# Designing a minibinder against ribosome-binding factor A

The binder covers a mixed surface on ribosome-binding factor A. A stretch of β-strand and neighbouring loops offers hydrophobic side chains and hydroxyl groups, while helices on either side add charged residues and more nonpolar surface. The binder is a 63-residue miniprotein that lays two helices across this site.

Target sequence: MKKKSSRLIRINEEIKKELSNLIRTELKDPRVNPMTTVVNVHTTSDLKHCKVFISVLGNEEDKEETVNALNKASSFIRTEIARLINLRNTPELKFIKDDSIEQSIHMSKIIDEISKKDE

Starting design: NEKIRKYKLEFKAHQQFHKRRLRELRAAGGDNEDIAQSILLDMAYQKKHFKKRLRRMRKEAAQ

Modelled complex:
């Protein structure tokens, strides 16, 4: 049975906010592409694990480099998140490449073409 | 140039993702101003870097 509580939803939004802020302001690793978007965050109900879905604007090398750098920095990021969100136990973070923003371009384009042809 | 066109389309998609998230946040109500400000900062930050990268791409394409 899949559960999504108000608390988990709030925790996911807080993690997403603080991750975006950290990437923008605190992570000075040049391997982290500044065009990085945190698409979605999924935290397990026991608060032990958190998957962070990342979309990066750039070629495939830029994307892989960013995801790898974020995973290598995950302990530092976890410590900063713990301080900012006031969680008793902060989940272990895993950063995963996400293509959904790019896929939405294809769907929007297809929908637009269908709409024009129906005229 | 095809690379520049694709880069512009992807940037627009990232901005639309942020705009959609902002609209959904506002529609849900409640006190979410800190999250809304974070989204606006992400959009501004990414627009700044997009302009820098686009200028570089155009310069390289002209050579």
């Amino acid at each position: 049975m899949k559960k999504k509580s108000s608390r988990l939803i709030r925790i996911n939004e807080e993690i997403k906010k603080e991750l975006s802020n950290l990437i923008r302001t605190e992570l000075k690793d040049p391997r982290v592409n500044p065009m990085t978007t945190v698409v979605n965050v999924h935290t397990t109900s026991d608060l032990k694990h958190c998957k962070v879905f990342i979309s990066v604007l750039g070629n495939e090398e830029d994307k892989e480099e960013t995801v790898n750098a974020l995973n290598k920095a995950s302990s530092f990021i976890r410590t900063e998140i713990a301080r900012l969100i006031n969680l008793r136990n902060t989940p272990e973070l895993k950063f995963i490449k996400d293509d959904s923003i790019e896929q939405s371009i294809h769907m929007s384009k297809i929908i637009d073409e269908i709409s024009k042809k129906d005229e | 140039n095809e690379k520049i066109r694709k880069y512009k389309l992807e940037f627009k998609a990232h901005q639309q993702f942020h705009k959609r998230r902002l609209r959904e946040l506002r529609a849900a109500g409640g006190d979410n101003e800190d999250i809304a400000q974070s989204i606006l900062l992400d959009m501004a930050y990414q627009k700044k870097h997009f302009k820098k990268r686009l200028r570089r791409m155009r310069k390289e394409a002209a050579q």

The binder's first helix runs over the target's Met35, Thr37, Val39, Leu57, Ile101 and Ile105. Its second helix meets the target's Lys17, Arg24 and Pro34, and also reaches Met35 and Thr37.

All structures and binding outcomes here are computed, not measured. Each mutant is built on the current lead, the best design so far, and compared with it.

## Ser38 to Arg

Changing Ser38 to Arg makes predicted binding much weaker. This serine, in the binder's second helix, rests against the target's Lys17. Arginine keeps that contact, reaches the target's Asn21 and forms a salt bridge with its Glu18. The added contacts do not explain the loss, though a long, positive side chain may be awkward so close to a lysine.

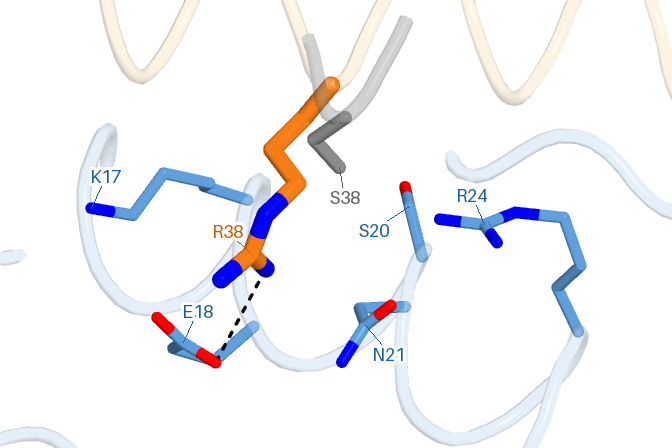
Ser38 to Arg near the target's Lys17, Glu18 and Asn21, with the old side chain in gray, the new one in orange and target residues in blue. Here and below, any dashes link polar atoms that lie close in one sampled model; the discussion ignores those that don't recur across predictions.

## Leu41 to Asp

With Asp in place of Leu41, predicted binding is about the same. The leucine, in the second helix, lies against the target's Arg24, whereas the shorter aspartate only grazes it. Opposite charges do not guarantee a salt bridge, and none appears here. The starting design remains the current lead.

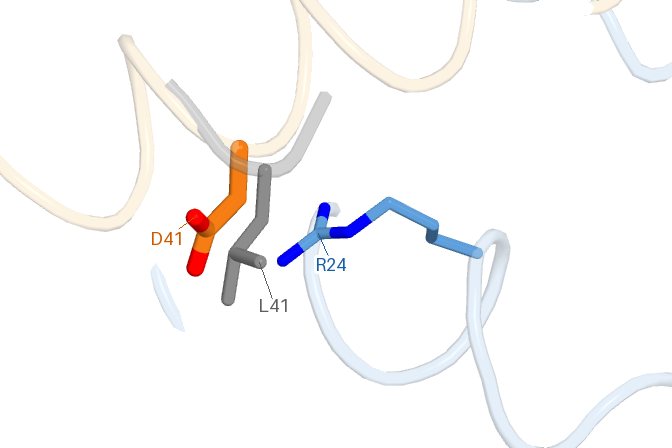
Leu41 to Asp beside the target's Arg24.

## Leu9 to Phe and Leu41 to Phe

Replacing both Leu9 and Leu41 with Phe weakens predicted binding. Position 9, in the first helix, skims the target's Ile105 before and after, and position 41 stays against the target's Arg24. The larger rings gain no new partners, but the contacts show neither why the pair is unfavorable nor which change is responsible.

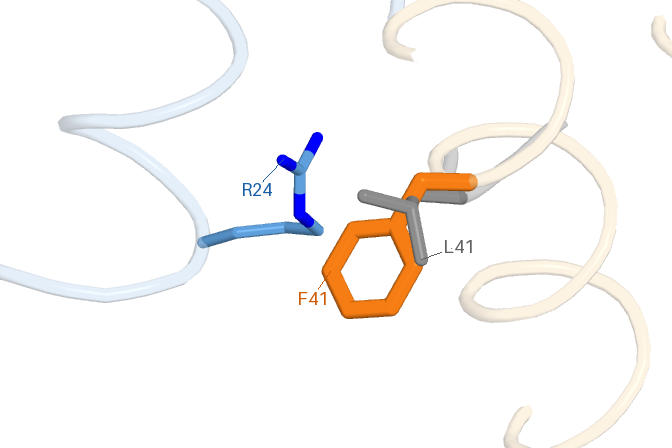
Leu41 to Phe next to the target's Arg24.

## Phe11 to Tyr

Phe11 to Tyr leaves predicted binding essentially unchanged. In the first helix, the phenylalanine ring sits against the target's Met35. Tyrosine preserves this and also touches the target's Leu57. The site seems to accept either ring, and the change is not kept.

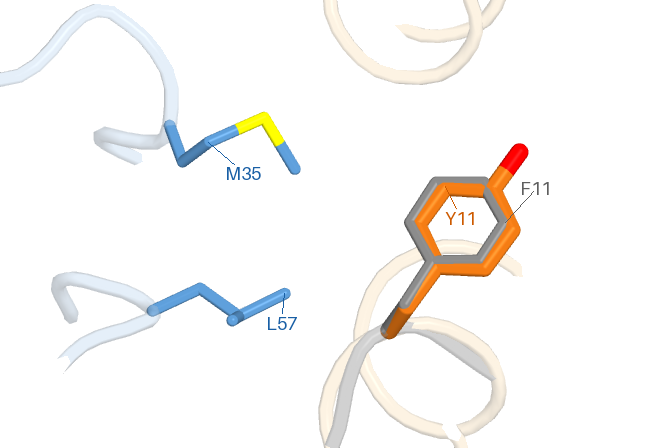
Phe11 to Tyr with the target's Met35 and Leu57.

## His14 to Tyr and Gln46 to Leu

Predicted binding is stronger when His14 becomes Tyr and Gln46 becomes Leu. His14, in the first helix, hydrogen-bonds to the target's Thr37 and contacts its Ser55, Leu57 and Ile101. Tyrosine gives up that bond but touches all four residues, plus the target's Val56 and Glu102. It forms hydrogen bonds with Ser55, Glu102 and the backbone of Val56 and Leu57.

Gln46, in the second helix, touches the target's Met35 and hydrogen-bonds to its Thr37 and the backbone of Thr36. Leucine trades those bonds for nonpolar contact with Met35 and Leu57. A ring with a polar tip plausibly suits the mixed surface at position 14, and leucine the greasy patch at 46, but the credit cannot be divided. Both changes enter the current lead.

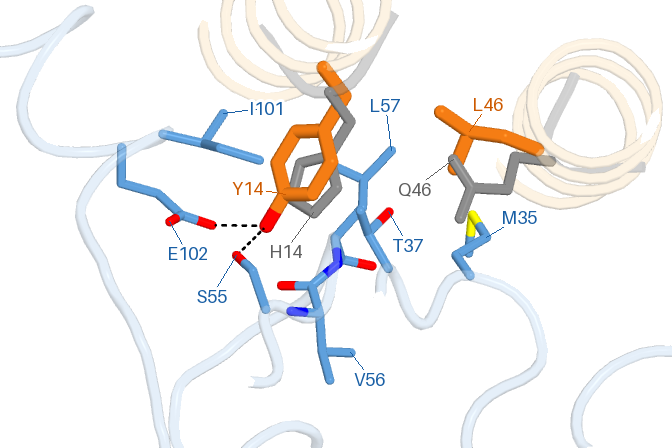
His14 to Tyr and Gln46 to Leu among the target's Met35, Thr37, Ser55, Val56, Leu57, Ile101 and Glu102.

## Glu10 to Trp and Phe17 to Val

The mutant combining Glu10 to Trp with Phe17 to Val has far weaker predicted binding. In the current lead, these first-helix residues both meet hydrophobic surface: Glu10 touches the target's Ile105, and Phe17 covers its Thr37, Val39 and Ile101. The mutant cannot be placed reliably on the target, so its contacts are unknown. Valine may leave a gap, tryptophan may crowd the interface, or both.

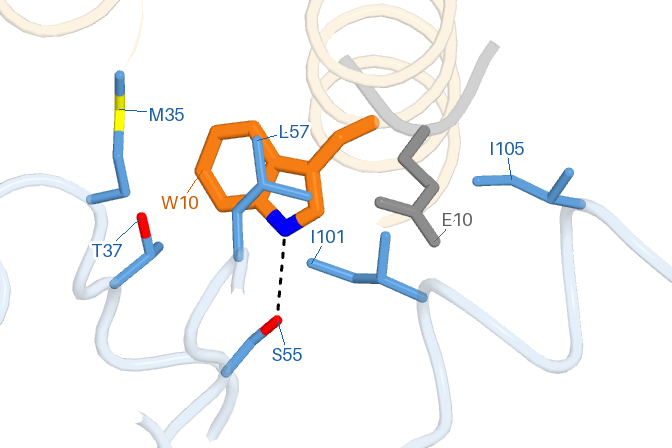
Glu10 to Trp, shown with the target's Met35, Leu57, Ile101 and Ile105.

## His18 to Tyr

Swapping His18 for Tyr makes little difference to predicted binding. From the first helix, histidine only brushes the target's Thr37, while tyrosine rests on it and forms a hydrogen bond. Meanwhile, the binder's Arg21 exchanges its salt bridge with the target's Glu13 for backbone hydrogen bonds to Val38 and Val39. Gains and losses may cancel, and the lead keeps His18.

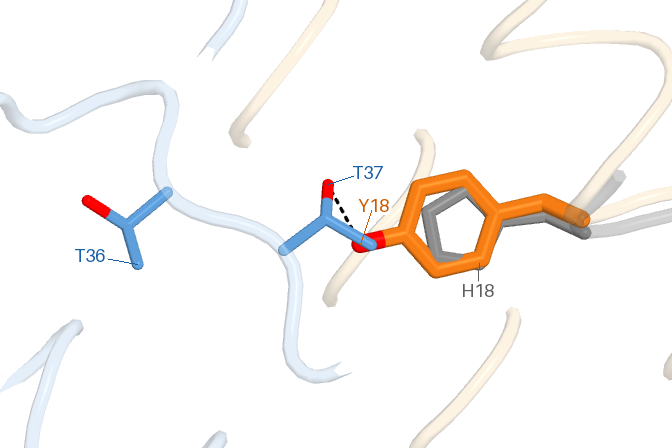
His18 to Tyr near the target's Thr36 and Thr37.

## Tyr7 to Glu

Predicted binding holds about level when Tyr7 becomes Glu. The tyrosine, early in the first helix, lies against the target's Met35 and Leu57, and glutamate retains only a faint contact with Leu57. The binder's Glu10 and Phe50 pick up contacts with Leu57 and Met35 respectively, which may compensate. The change is not carried forward.

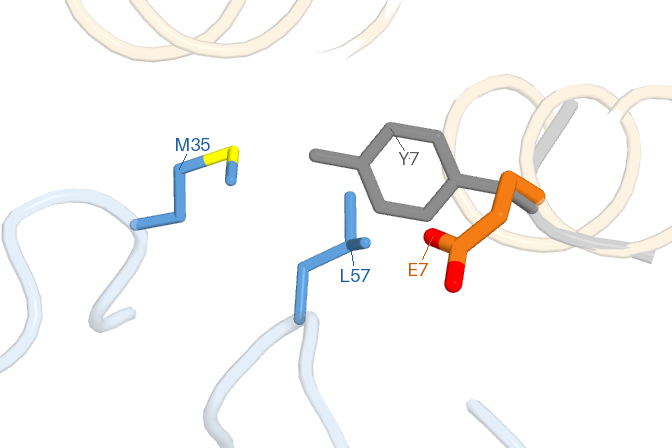
Tyr7 to Glu beside the target's Met35 and Leu57.

## Leu9 to Val

Shortening Leu9 to Val has no clear effect on predicted binding. Both side chains contact the target's Ile105, so leucine's extra reach appears unnecessary. The current lead stays as it is.

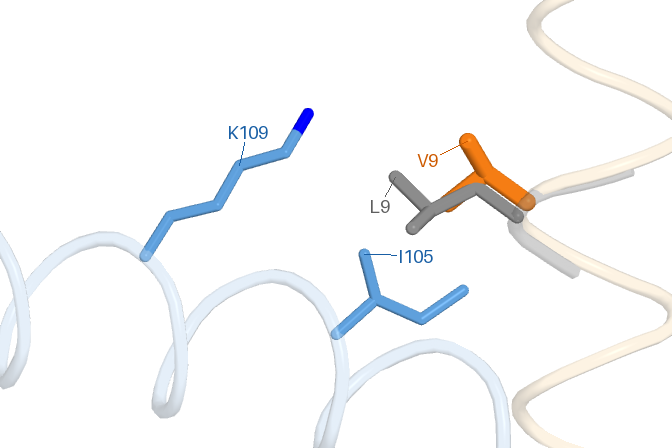
Leu9 to Val near the target's Ile105 and Lys109.

## Tyr14 to Gln

With Tyr14 changed to Gln, predicted binding is roughly unchanged. Glutamine loses most of the tyrosine's network, but still touches the target's Leu57 and hydrogen-bonds to its Thr37 and the backbone of Met35. The binder's Phe11 and Phe50 also settle against Met35.

Tyrosine stays in the lead, yet its many contacts do not seem essential. This hints that Leu46 contributed to the earlier gain, although that change is not tested alone.

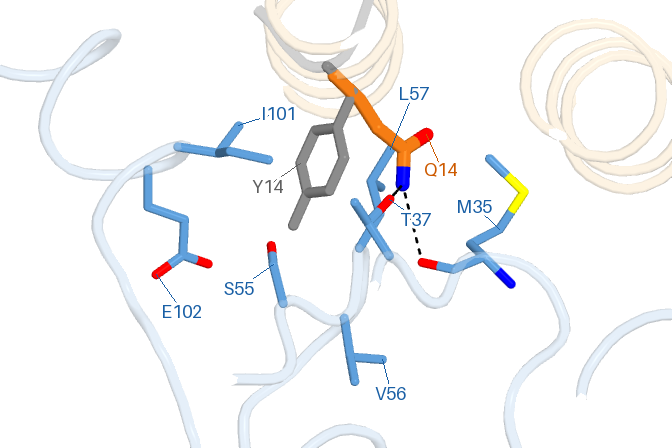
Tyr14 to Gln among the target's Met35, Thr37, Ser55, Leu57 and Glu102.

## Asp42 to Thr

Changing Asp42 to Thr strengthens predicted binding. The aspartate, in the second helix, forms a salt bridge with the target's Arg24, whereas threonine makes only glancing contact with Arg24 and Ser20. Elsewhere, the binder's His18 gains a hydrogen bond to the target's Thr37, Phe11 regains Met35 and Glu10 regains Leu57, while some other contacts disappear.

The local contacts do not explain the gain. Perhaps the salt bridge does not repay the cost of stripping water from two charges, or losing it lets the binder sit better. Thr42 joins the current lead.

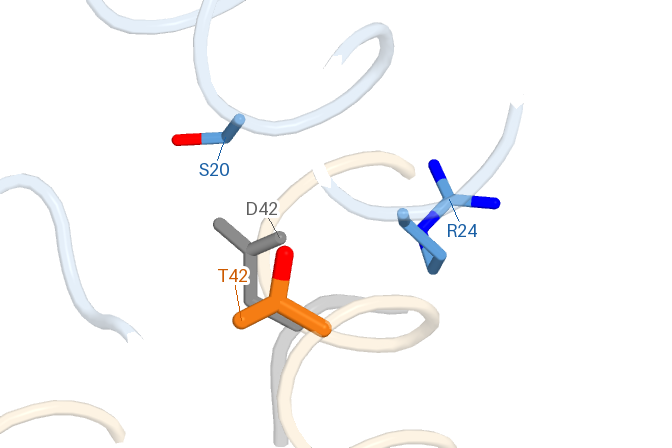
Asp42 to Thr with the target's Ser20 and Arg24.

## Leu9 to Pro and Phe50 to Thr

Together, Leu9 to Pro and Phe50 to Thr give weaker predicted binding. Proline retains little of leucine's contact with the target's Ile105. Position 50, in the second helix, only skims the target's Met35 with either side chain, and threonine grazes Leu57 too. The binder's Phe11 loses Met35. Proline lacks a backbone NH and could disturb the first helix, but the loss of the Phe50 ring may also matter.

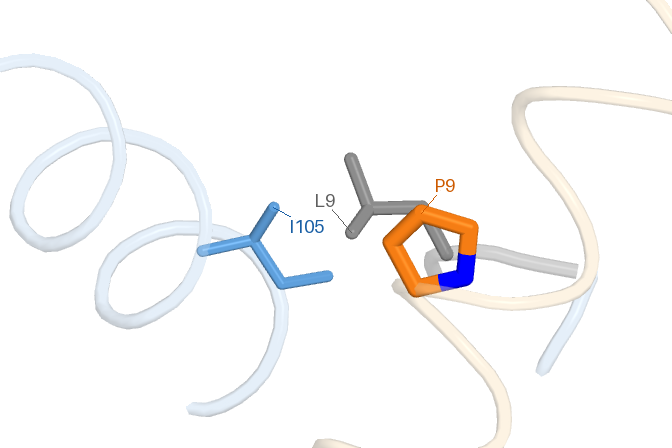
Leu9 to Pro beside the target's Ile105.

## Asp31 to Glu and Asp34 to Ser

Predicted binding scarcely moves when Asp31 becomes Glu and Asp34 becomes Ser. Position 31, in the binder's loop, has no lasting target contact either way. Asp34, in the second helix, forms a salt bridge with the target's Lys17 but also lies near its negative Glu14. Serine hydrogen-bonds to Lys17 instead, perhaps shedding attraction and repulsion in similar measure. Neither change is kept.

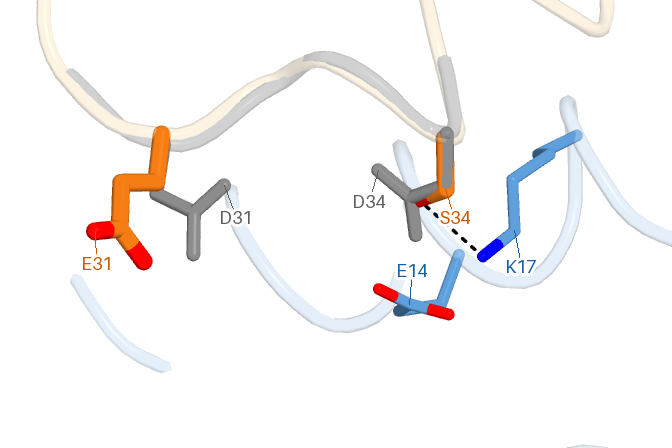
Asp34 to Ser and Asp31 to Glu, with the target's Glu14 and Lys17.

## Phe11 to Tyr and Asp34 to Ser

Pairing Phe11 to Tyr with Asp34 to Ser leaves predicted binding about where it was. Tyrosine touches the target's Met35 and Leu57, just as phenylalanine now does, and serine again replaces the salt bridge to the target's Lys17 with a hydrogen bond. Each change preserves its partners, which may explain the tolerance. The lead is unaltered.

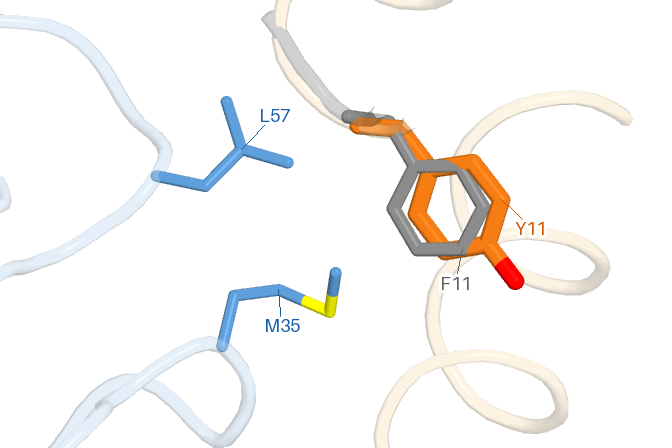
Phe11 to Tyr against the target's Met35 and Leu57.

## Ala28 to Gln and Asp31 to Glu

Ala28 to Gln with Asp31 to Glu produces no appreciable shift in predicted binding. Neither position, at the end of the first helix or in the following loop, holds a contact with the target before or after. Both probably face solvent, and neither change is adopted.

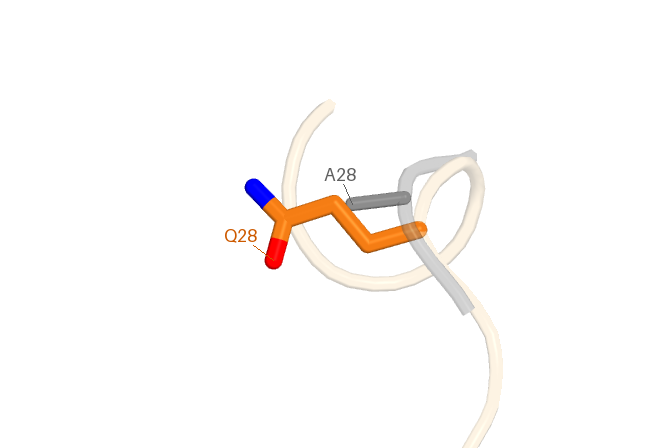
Ala28 to Gln, with no target residue close enough to be drawn.

## Leu9 to Glu and Arg21 to Asn

When Leu9 becomes Glu and Arg21 becomes Asn, predicted binding stays much the same. Glutamate keeps the contact with the target's Ile105 and adds a salt bridge to its Lys109. Arg21, in the first helix, pairs with the target's Glu13 but presses against the like-charged Lys16. Asparagine removes both charge interactions and hardly reaches Lys16. These effects may offset one another, and the pair is not kept.

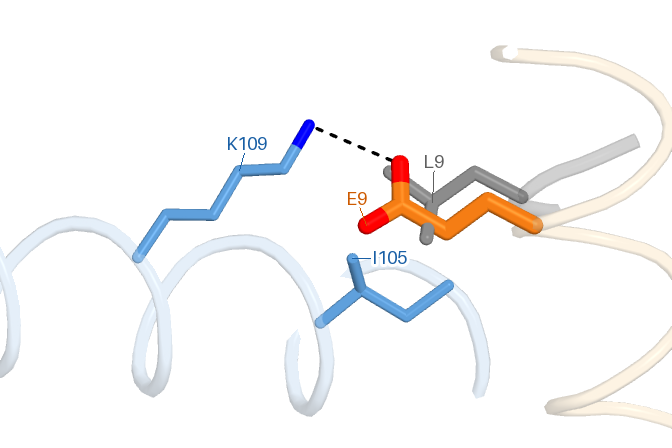
Leu9 to Glu near the target's Ile105 and Lys109.

## Tyr7 to Lys and Ala13 to Gln

Changing Tyr7 to Lys and Ala13 to Gln weakens predicted binding. Tyrosine rests on the target's Leu57, while lysine only brushes Leu57, Gly58 and Asn59. At position 13, in the first helix, glutamine keeps alanine's contact with the target's Ile105 and hydrogen-bonds to the backbone of Ile101. However, the binder's Glu10 loses Ile105 and Phe11 loses Met35.

Since glutamate was tolerated at position 7, losing the ring is unlikely to be the whole explanation. The larger residue at 13 may shift the helix, but neither change is isolated.

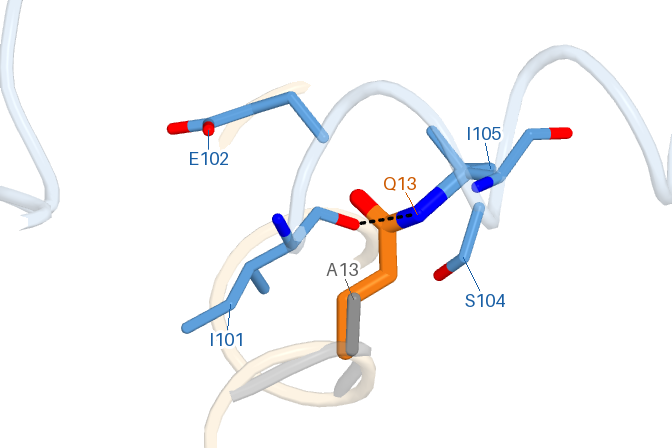
Ala13 to Gln with the target's Ile101, Glu102, Ser104 and Ile105.

## What this target wants from a binder

The best design overall carries His14 to Tyr, Asp42 to Thr and Gln46 to Leu. Its predicted binding is stronger than the starting design's, and its interface is modelled with confidence.

Final design: NEKIRKYKLEFKAYQQFHKRRLRELRAAGGDNEDIAQSILLTMAYLKKHFKKRLRRMRKEAAQ

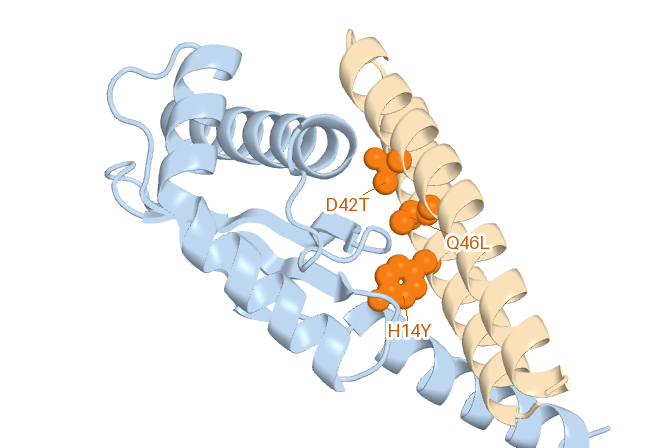
The final complex, with the target in pale blue, the binder in pale orange and the side chains that differ from the start as orange spheres.

The predictions favor a binder that covers the target's hydrophobic patches. Phe17 spans the target's Thr37, Val39 and Ile101, while Leu46 and an aromatic ring at position 11 meet its Met35. Position 14 accepts tyrosine or glutamine, both able to hydrogen-bond around the target's strands. Glu10 and the small Ala13 lie against the target's Ile105, and the unvaried Tyr45 and His49 cover its Pro34.

Along the target's charged helix, the predictions favor compact, neutral side chains: serine over arginine at binder position 38, and threonine over aspartate at 42. Salt bridges from positions 21 and 34 appear dispensable.

The predictions argue against Arg38 and against four combinations: Trp10 with Val17 most strongly, then Phe9 with Phe41, Pro9 with Thr50, and Lys7 with Gln13. On this surface, an extra salt bridge or hydrogen bond is no assurance of stronger predicted binding.